# Reading an Antibody Interface on a gp53-like Protein

Target, gp53-like domain-containing protein from *Pseudomonas aeruginosa*: CQSGVWQQLGAGDLAVFGDDGYTKLPSGLIIQWGSKAVSGAAVTTVPLPMCFPIRLFSATASLEIAGYAGNASERYISGSSNCSITFTTYNNIGRVAYMAIGY

Starting antibody, numbered sequentially along each chain: VH: DVQLVESGGGLVQPGGSRKLSCSASGFTLSKDIMHWVRQAPEKGLEWVAYILPVRGIAYYADTVKGRFTISRDDPKNTLFLQMTSLRSEDTAMYYCVRQPPEDENPGGYFWGQGTTLTVSS VL: DIVMTQATSSVPVTPGESVSISCRSSKSLSFEDEPPPLYWFLQRPGQSPQLLIYRASNRASGVPDRFSGSGSGTAFTLTISRLEAEDVGVYYCMQNFSPPVTFGAGTKLELK

Backbone model:
């Protein structure tokens, strides 16, 4: 059996653990997360905690308001780059959370 | 330069149909929230509809819901308002309004010059 | 629907004076520390509306600093200090918090 040592996350340049943050996996994969308060109808571009060096593969967004049910189309990702996520929101108020994966 | 030019207004009989156009230049229309806003003669501003970027989700004022359809032709960079079952109270100047991304053009609400629709016998 | 109320329909004005225009919403437009989506437009005679104030208190590009906006929750004010003759026209407030988007009825400033 080869060593089963888990790589420590959050050490130095490999991760930033906060409300907005990222972690780099040994494979070179990077997972990033964050959120942005939005109100009303708007198109908003939010910088990622770091730029993906090569490519953003995928990103998702969700609404964080508790008890708000059944309106999955009130926010969506309408653009992205290696350094940013663009949201479109159109109803009420909320905090839009995102997760992005790439390398 | 950003430009919005509305067209397609004119005289229409009650119960008729009309399609308004808004030609846009200087920006990519499908990346912005686009609105139609109208103003009846000697009256205030009334919001009609908007269409959201990319997915094209649309919302309408109750006064026009079911009769009007907002749409766009992305290759032509053109916004439309298809109107049916027109009534005399639809008589107004119709404005095309651009709401750009807040990070690129903070605060922007850019208006065209309008096109007049008159619904009369 | 969120009703926007501008109680005053017309205000006679003289150049050089300060004028305040009020706007009230039927629901609070506040969320956390996000600036409320409340907007002020000026429509001069024979012209399309133009944006003056966005998100309650921010001047749009090219708008003179004599225009200022304030307010939160349900009560908002546009203030014009040292009014100039070109400031006459109709002032509208608008909310873009929740569809349908709604405007106030307008407040007309006209020279005495």
């Amino acid at each position: 059996c080869q060593s089963g040592v888990w790589q420590q996350l959050g050490a130095g340049d490999l991760a930033v653990f906060g409300d907005d943050g990222y972690t780099k996996l040994p494979s070179g994969l990077i997972i990033q997360w964050g959120s942005k308060a939005v109100s009303g109808a708007a198109v908003t571009t939010v910088p990622l905690p770091m730029c993906f060096p090569i490519r953003l593969f995928s990103a998702t967004a969700s609404l964080e308001i508790a008890g708000y049910a059944g309106n999955a189309s009130e926010r969506y990702i309408s653009g992205s780059s290696n350094c940013s996520i663009t949201f479109t929101t159109y109803n009420n108020i909320g905090r839009v959370a995102y997760m992005a994966i790439g390398y | 330069d950003v430009q919005l030019v509305e067209s397609g207004g004119g005289l229409v009989q009650p119960g008729g149909s009309r399609k308004l156009s808004c030609s846009a230049s200087g920006f990519t229309l499908s990346k912005d929230i686009m609105h139609w806003v109208r103003q009846a003669p000697e009256k205030g501003l009334e919001w009609v509809a908007y269409i959201l970027p990319v997915r094209g989700i649309a919302y309408y004022a109750d006064t026009v819901k079911g009769r009007f359809t907002i749409s766009r032709d992305d290759p032509k960079n053109t916004l439309f308002l298809q109107m049916t079952s027109l009534r005399s109270e639809d008589t107004a100047m119709y404005y095309c309004v651009r709401q750009p991304p807040e990070d690129e053009n903070p605060g922007g609400y850019f208006w065209g010059q309008g096109t007049t629709l008159t619904v009369s016998s | 629907d969120i009703v926007m109320t501008q109680a005053t329909s017309s205000v006679p004005v003289t150049p050089g004076e300060s004028v305040s225009i009020s706007c009230r919403s039927s629901k609070s437009l506040s969320f956390e520390d996000e600036p409320p989506p409340l907007y002020w437009f000026l429509q001069r005679p024979g012209q399309s509306p133009q944006l003056l104030i966005y998100r309650a208190s921010n001047r749009a590009s090219g708008v003179p600093d004599r225009f200022s906006g304030s307010g939160s929750g349900t009560a908002f004010t546009l203030t014009i200090s040292r009014l100039e003759a070109e400031d006459v026209g109709v002032y509208y407030c608008m909310q873009n918090f929740s569809p349908p988007v709604t405007f106030g009825a307008g407040t007309k400033l006209e020279l005495k």

Every structure and every binding outcome described here is a computer prediction, not a laboratory measurement.

## The backbone of A41

Trial 1 makes one change to the starting design, heavy-chain Q99E in CDR-H3. The Q99 side chain hydrogen-bonds to the backbone of target A41. The change is computed to be strongly unfavorable, so Q99 stays. The model gives E99 no dependable placement. Glutamate is close to glutamine in size but carries a negative charge, which may suit this spot less well than a neutral amide.

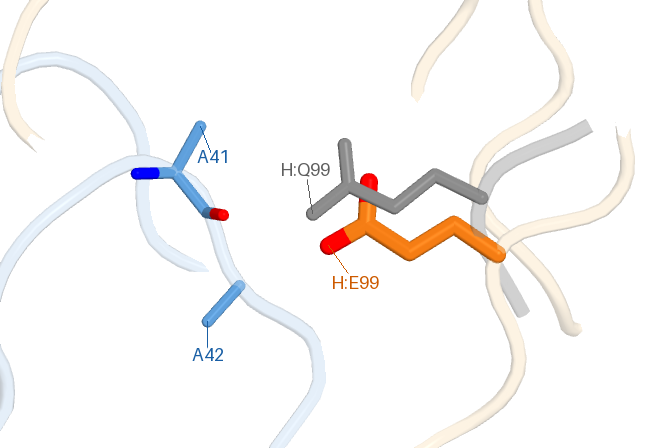
Heavy-chain Q99E near target A41 and A42, with the old side chain in gray, the new one in orange and the target's residues in blue. These views use one predicted model apiece and draw its polar contacts as dashes; a bond that most other predictions lack is treated as absent in the text.

Trial 2 joins heavy-chain L52Y in CDR-H2 + light-chain N96E in CDR-L3. L52 packs against target T88 and Y90. N96 holds A41 twice, once backbone to backbone and once from its side chain to the A41 backbone. Together the changes are computed to be strongly unfavorable, and the current lead is still the starting design. Neither new residue is placed with confidence. Tyrosine is bulkier than leucine and glutamate adds a charge, so either could disturb its site; the pair cannot say which matters more.

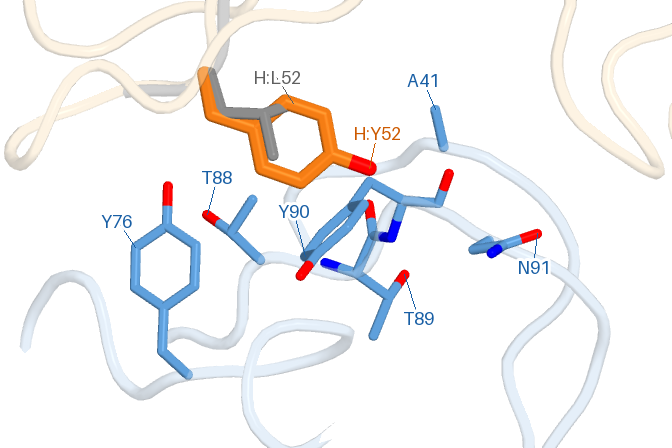
Heavy-chain L52Y, laid onto the earlier design's pose, near target A41, Y76, T88, T89, Y90 and N91.

## From Y76 to S39 and A41

Trial 3 pairs heavy-chain R55F in CDR-H2 + light-chain R55K in CDR-L2. The two arginines share a number but not a site: heavy-chain R55 packs on target Y76, while light-chain R55 hydrogen-bonds to both the side chain and the backbone of target S39. The pair is computed to be unfavorable and is dropped. The model settles on no position for either newcomer. On the light chain, lysine keeps the positive charge but has fewer hydrogen-bonding groups than arginine, a possible handicap beside S39.

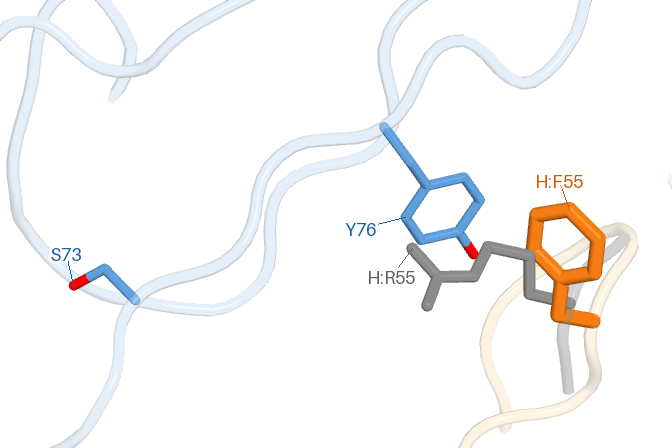
Heavy-chain R55F near target S73 and Y76.

Trial 4 tests light-chain N96V alone. As before, N96 offers the A41 backbone both a side-chain and a backbone hydrogen bond. This change, too, is computed to be unfavorable, and N96 remains in the current lead. V96 has no reliable modelled position. Valine's side chain has no polar group, so it cannot replace the asparagine side chain's hydrogen bond, which is a likely part of the cost.

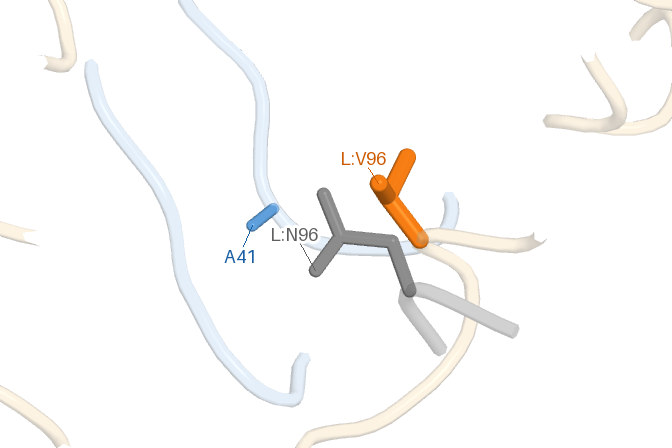
Light-chain N96V near target A41.

Trial 5 combines light-chain P37L in CDR-L1 + light-chain N96D. P37 packs on target S39, and N96 makes its two hydrogen bonds to A41. The combination is computed to be strongly unfavorable; both original residues are kept. Neither L37 nor D96 is confidently placed. Aspartate is nearly the size of asparagine but negatively charged, so charge may be part of the trouble at 96, though P37L could share the blame.

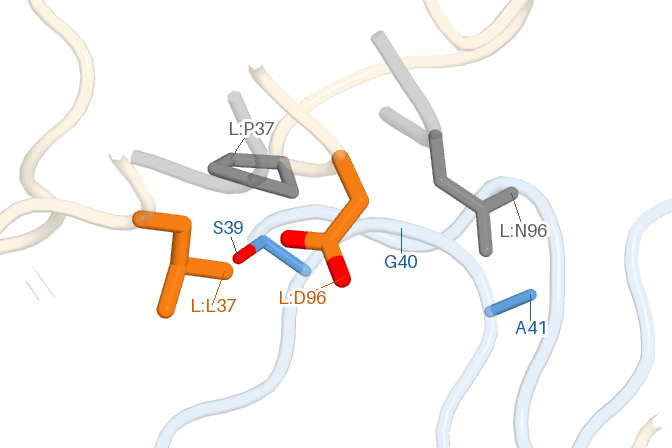
Light-chain N96D and P37L near target S39, G40 and A41.

## The nonpolar stretch under CDR-H1 and CDR-H2

Trial 6 makes heavy-chain I33F in CDR-H1 + heavy-chain L52M in CDR-H2. I33 packs across target A41, A42 and V43, and L52 covers T88 and Y90. The outcome is computed to be unfavorable, leaving the starting design as the current lead. No trustworthy position emerges for F33 or M52. Phenylalanine is larger than isoleucine and may crowd the small residues beneath it, but the effect of L52M is not separated.

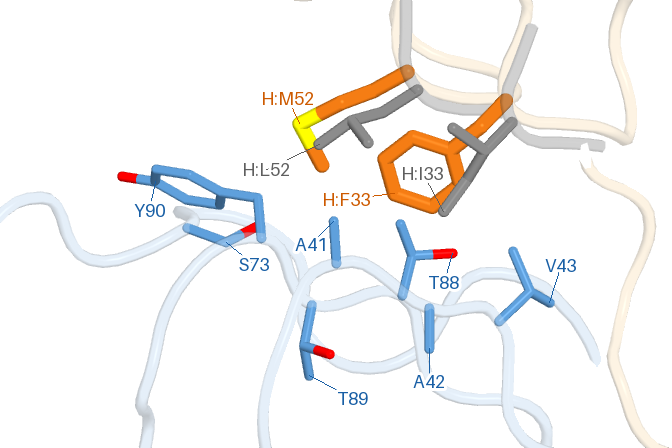
Heavy-chain I33F and L52M near target A41, A42, V43, S73, T88, T89 and Y90.

## V43 to T45, facing CDR-H3

Trial 7 brings together heavy-chain P101N in CDR-H3 + light-chain P99A in CDR-L3. P101 packs on target V43, and P99 packs on target N91. The pair is computed to be favorable, and both changes enter the current lead. N101 still packs on V43, now touches T44 as well, and hydrogen-bonds to T45. A99 makes a hydrogen bond from its own backbone to N91, while light-chain E34 gains packing on A37. Asparagine's polar side chain plausibly suits the threonines better than proline's, but the gain belongs to the pair.

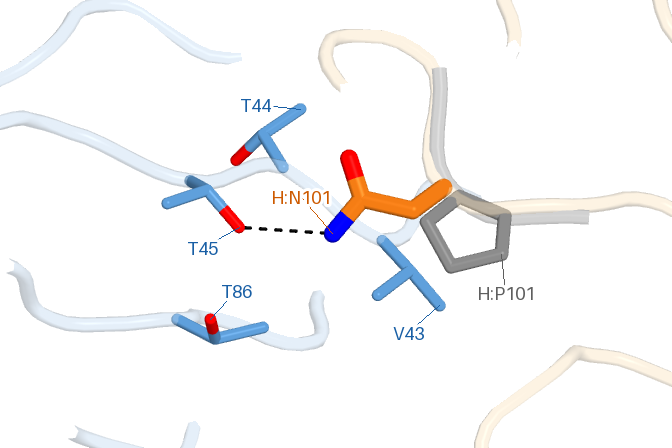
Heavy-chain P101N near target V43, T44, T45 and T86.

Trial 8 changes only heavy-chain D103S. In the current lead, the D103 side chain hydrogen-bonds to the backbone of target T45 and packs on that residue. The swap is computed to be favorable, so S103 is carried forward. Serine keeps both contacts with a smaller, uncharged side chain. Since the listed contacts are the same before and after, they do not explain the improvement.

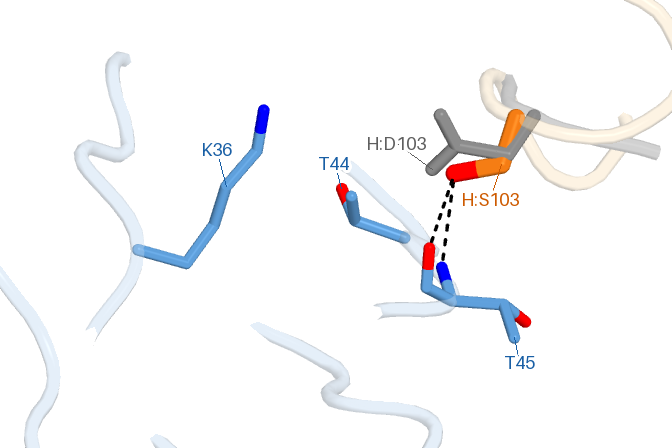
Heavy-chain D103S near target K36, T44 and T45.

## CDR-H2 over Y76 and T88, with CDR-L1 and CDR-H3 alongside

Trial 9 pairs heavy-chain P53V + light-chain P35L. P53 packs on target V43 and T88 and makes a backbone hydrogen bond to Y76; P35 only grazes S39. The outcome is computed to be unfavorable, and both prolines stay. V53 and L35 hold no lasting contact with the target. Nearby, heavy-chain V54 gains T88, and heavy-chain R55 trades its packing on Y76 for a salt bridge with E74 and a hydrogen bond to the T88 backbone. Light-chain P37 also loses S39. The new polar contacts evidently do not make up for what is lost, perhaps because proline's compact shape suits this spot.

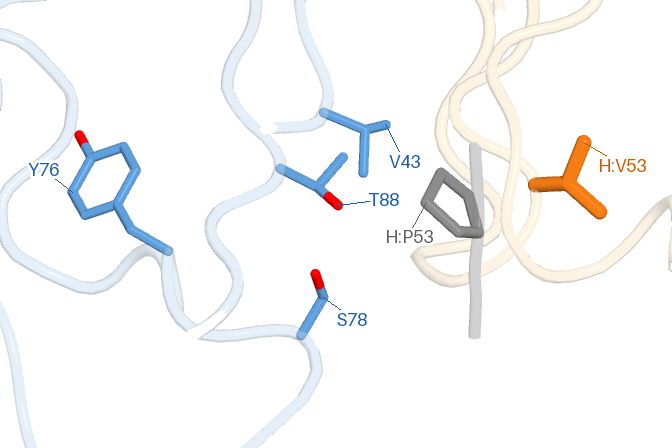
Heavy-chain P53V near target V43, Y76, S78 and T88.

Trial 10 restores an acid with heavy-chain S103D + light-chain P37D. S103 bonds to the T45 backbone and packs on T45, while P37 packs on S39. The pair is computed to be neutral, and the current lead keeps S103 and P37. D103 retains the T45 contacts and adds a salt bridge with target K36, whereas D37 merely brushes S39, G40 and A41. Heavy-chain E102 gains packing on T44, and light-chain F97 on S39. The salt bridge fits the opposite charges, but it brings no net computed gain here; a cost from P37D might be hiding one.

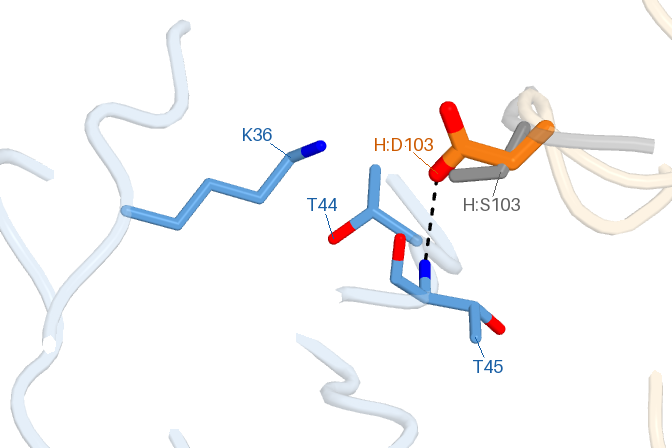
Heavy-chain S103D near target K36, T44 and T45.

Trial 11 joins heavy-chain P53F + heavy-chain Y59R, both in CDR-H2. P53 has its packing on V43 and T88 and its backbone hydrogen bond to Y76; Y59 packs on target Y90. This pair is computed to be strongly unfavorable and is not kept. F53 packs on S78 instead, without the earlier contacts. R59 still packs on Y90, and light-chain R55 gains a hydrogen bond to S39. Phenylalanine's bulk may be a poor match for the site proline fills, though Y59R may contribute.

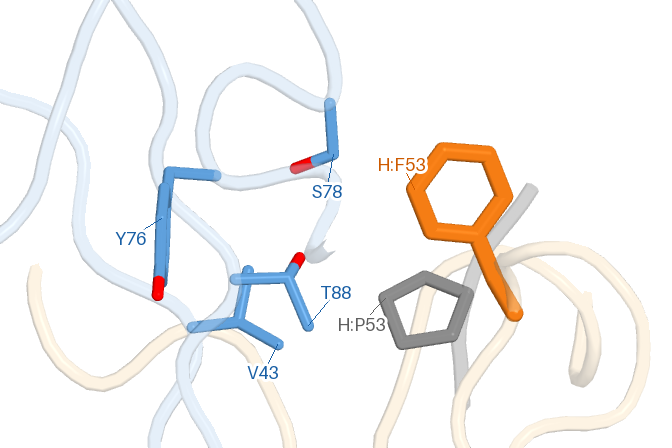
Heavy-chain P53F near target V43, Y76, S78 and T88.

## CDR-L1 along A37 to A41 and I93

Trial 12 changes two CDR-L1 residues, light-chain F31L + light-chain E34D. F31 packs on target I93 and G94, and E34 packs on A37 and S39. The result is computed to be strongly unfavorable, so both originals remain. L31 shifts to S39 and N92. D34 packs on A37, V38 and S39 and hydrogen-bonds to the side chain and backbone of S39. Light-chain D33 also gains a salt bridge with target R95, and light-chain R55 a hydrogen bond to S39, while light-chain F97 loses I93. More polar contacts thus accompany a worse prediction. Losing the aromatic ring over I93 and G94 is one possible reason.

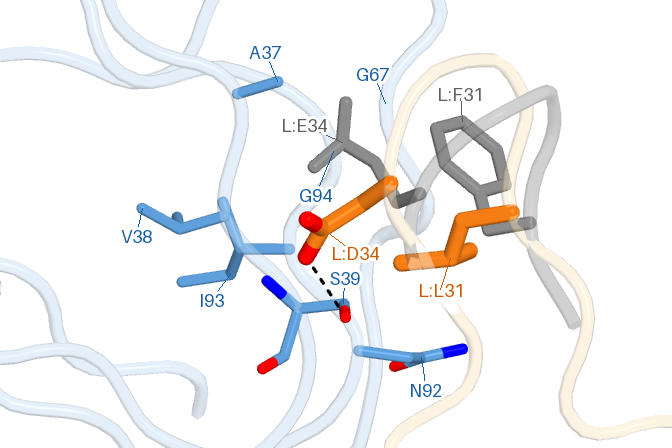
Light-chain F31L and E34D near target A37, V38, S39, G67, N92, I93 and G94.

Trial 13 puts in two basic residues, heavy-chain S103K + light-chain P37R. S103 sits on T45 with its hydrogen bond and packing, and P37 packs on S39. The pair is computed to be strongly unfavorable, and the current lead is unchanged. Neither long side chain receives a convincing position. K103 would add positive charge in the neighborhood of target K36, a plausible source of repulsion, but P37R is not tested apart from it.

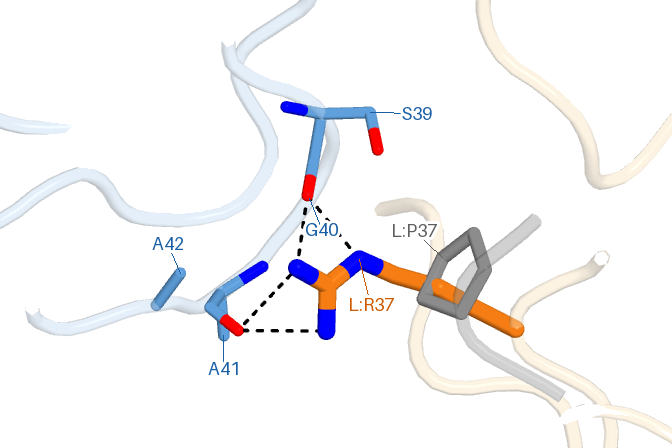
Light-chain P37R near target S39, G40, A41 and A42.

## CDR-H1 and CDR-H2 from A41 to Y90

Trial 14 combines heavy-chain I33V + heavy-chain L52Q. I33 packs on A41, A42 and V43; L52 packs on Y76, T88 and Y90. The changes are computed to be unfavorable, and I33 and L52 stay. V33 hardly reaches V43, and Q52 keeps only Y90. Heavy-chain P53 loses its backbone hydrogen bond to Y76, heavy-chain R55 moves its packing from Y76 to R75, and light-chain P37 loses S39. Light-chain F97 gains packing on S39 and a backbone-to-backbone bond with G40. Valine is smaller than isoleucine and glutamine more polar than leucine, so weaker nonpolar packing is a reasonable inference.

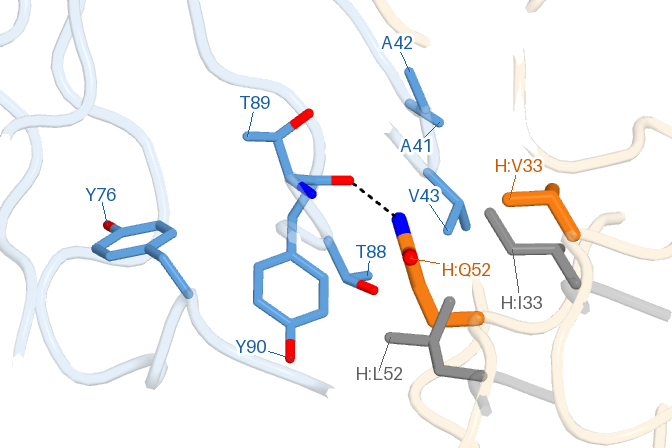
Heavy-chain L52Q and I33V near target A41, A42, V43, Y76, T88, T89 and Y90.

Trial 15 makes heavy-chain Y50P + heavy-chain R55N. Y50 packs on A41, and R55 packs on Y76. The pair is computed to be favorable and joins the current lead. P50 packs on Y90 instead, while N55 stays on Y76 and adds a hydrogen bond to it. Heavy-chain L52 and I57 gain packing on target E74, and heavy-chain Y59 on A72. In exchange, L52 loses T88, light-chain R55 loses its bond to the S39 backbone, and light-chain N96 loses its backbone-to-backbone bond with A41. Asparagine's small polar side chain seems well suited to Y76, but Y50P may account for some or all of the gain.

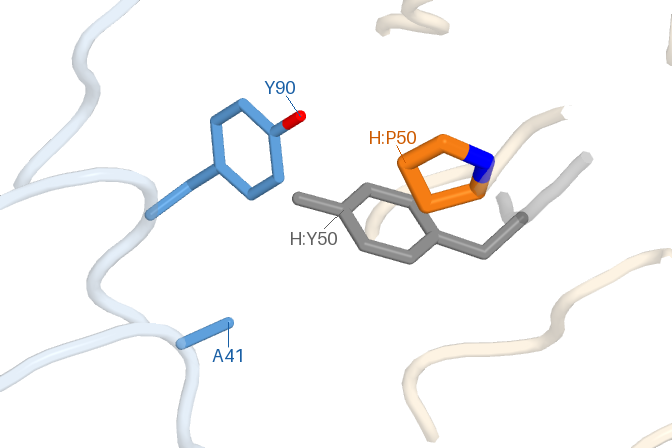
Heavy-chain Y50P near target A41 and Y90.

## The whole interface

The best design carries heavy-chain Y50P + R55N + P101N + D103S and light-chain P99A, and is computed to be strongly favorable relative to the start.

Final design: VH: DVQLVESGGGLVQPGGSRKLSCSASGFTLSKDIMHWVRQAPEKGLEWVAPILPVNGIAYYADTVKGRFTISRDDPKNTLFLQMTSLRSEDTAMYYCVRQPNESENPGGYFWGQGTTLTVSS VL: DIVMTQATSSVPVTPGESVSISCRSSKSLSFEDEPPPLYWFLQRPGQSPQLLIYRASNRASGVPDRFSGSGSGTAFTLTISRLEAEDVGVYYCMQNFSAPVTFGAGTKLELK

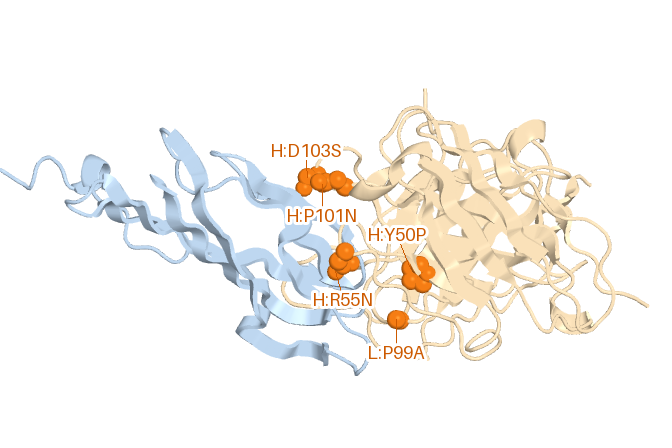
The whole final complex, with the target in pale blue, the binder in pale orange and the side chains that differ from the start as orange spheres.

## What this target wants from a binder

The predictions favor a neutral, hydrogen-bonding side chain against the A41 backbone. Heavy-chain Q99 and light-chain N96 fill that role, and Q99E and N96V, each tested alone, are both unfavorable. Acids at light-chain 96 also fare badly, though only in pairs.

Facing V43 to T45, small polar side chains look best. D103S is favorable by itself, and N101 arrives in a favorable pair. Lysine at 103 is best avoided near K36, with the caution that it was tried only beside P37R.

Under CDR-H1 and CDR-H2, the predictions favor keeping medium-sized nonpolar I33 and L52, and compact P53. Larger, smaller or more polar substitutes all appear in unfavorable combinations, so the cost of each remains uncertain. Next to Y76, N55 looks promising, while R55F belongs to an unfavorable pair.

On the light chain, aromatic F31 over I93 and G94, E34 near A37 and K36, and P37 by S39 are sensible residues to keep, although none was tested alone. The broader lesson is to weigh new contacts against those they displace: an added salt bridge or hydrogen bond does not by itself ensure a better prediction.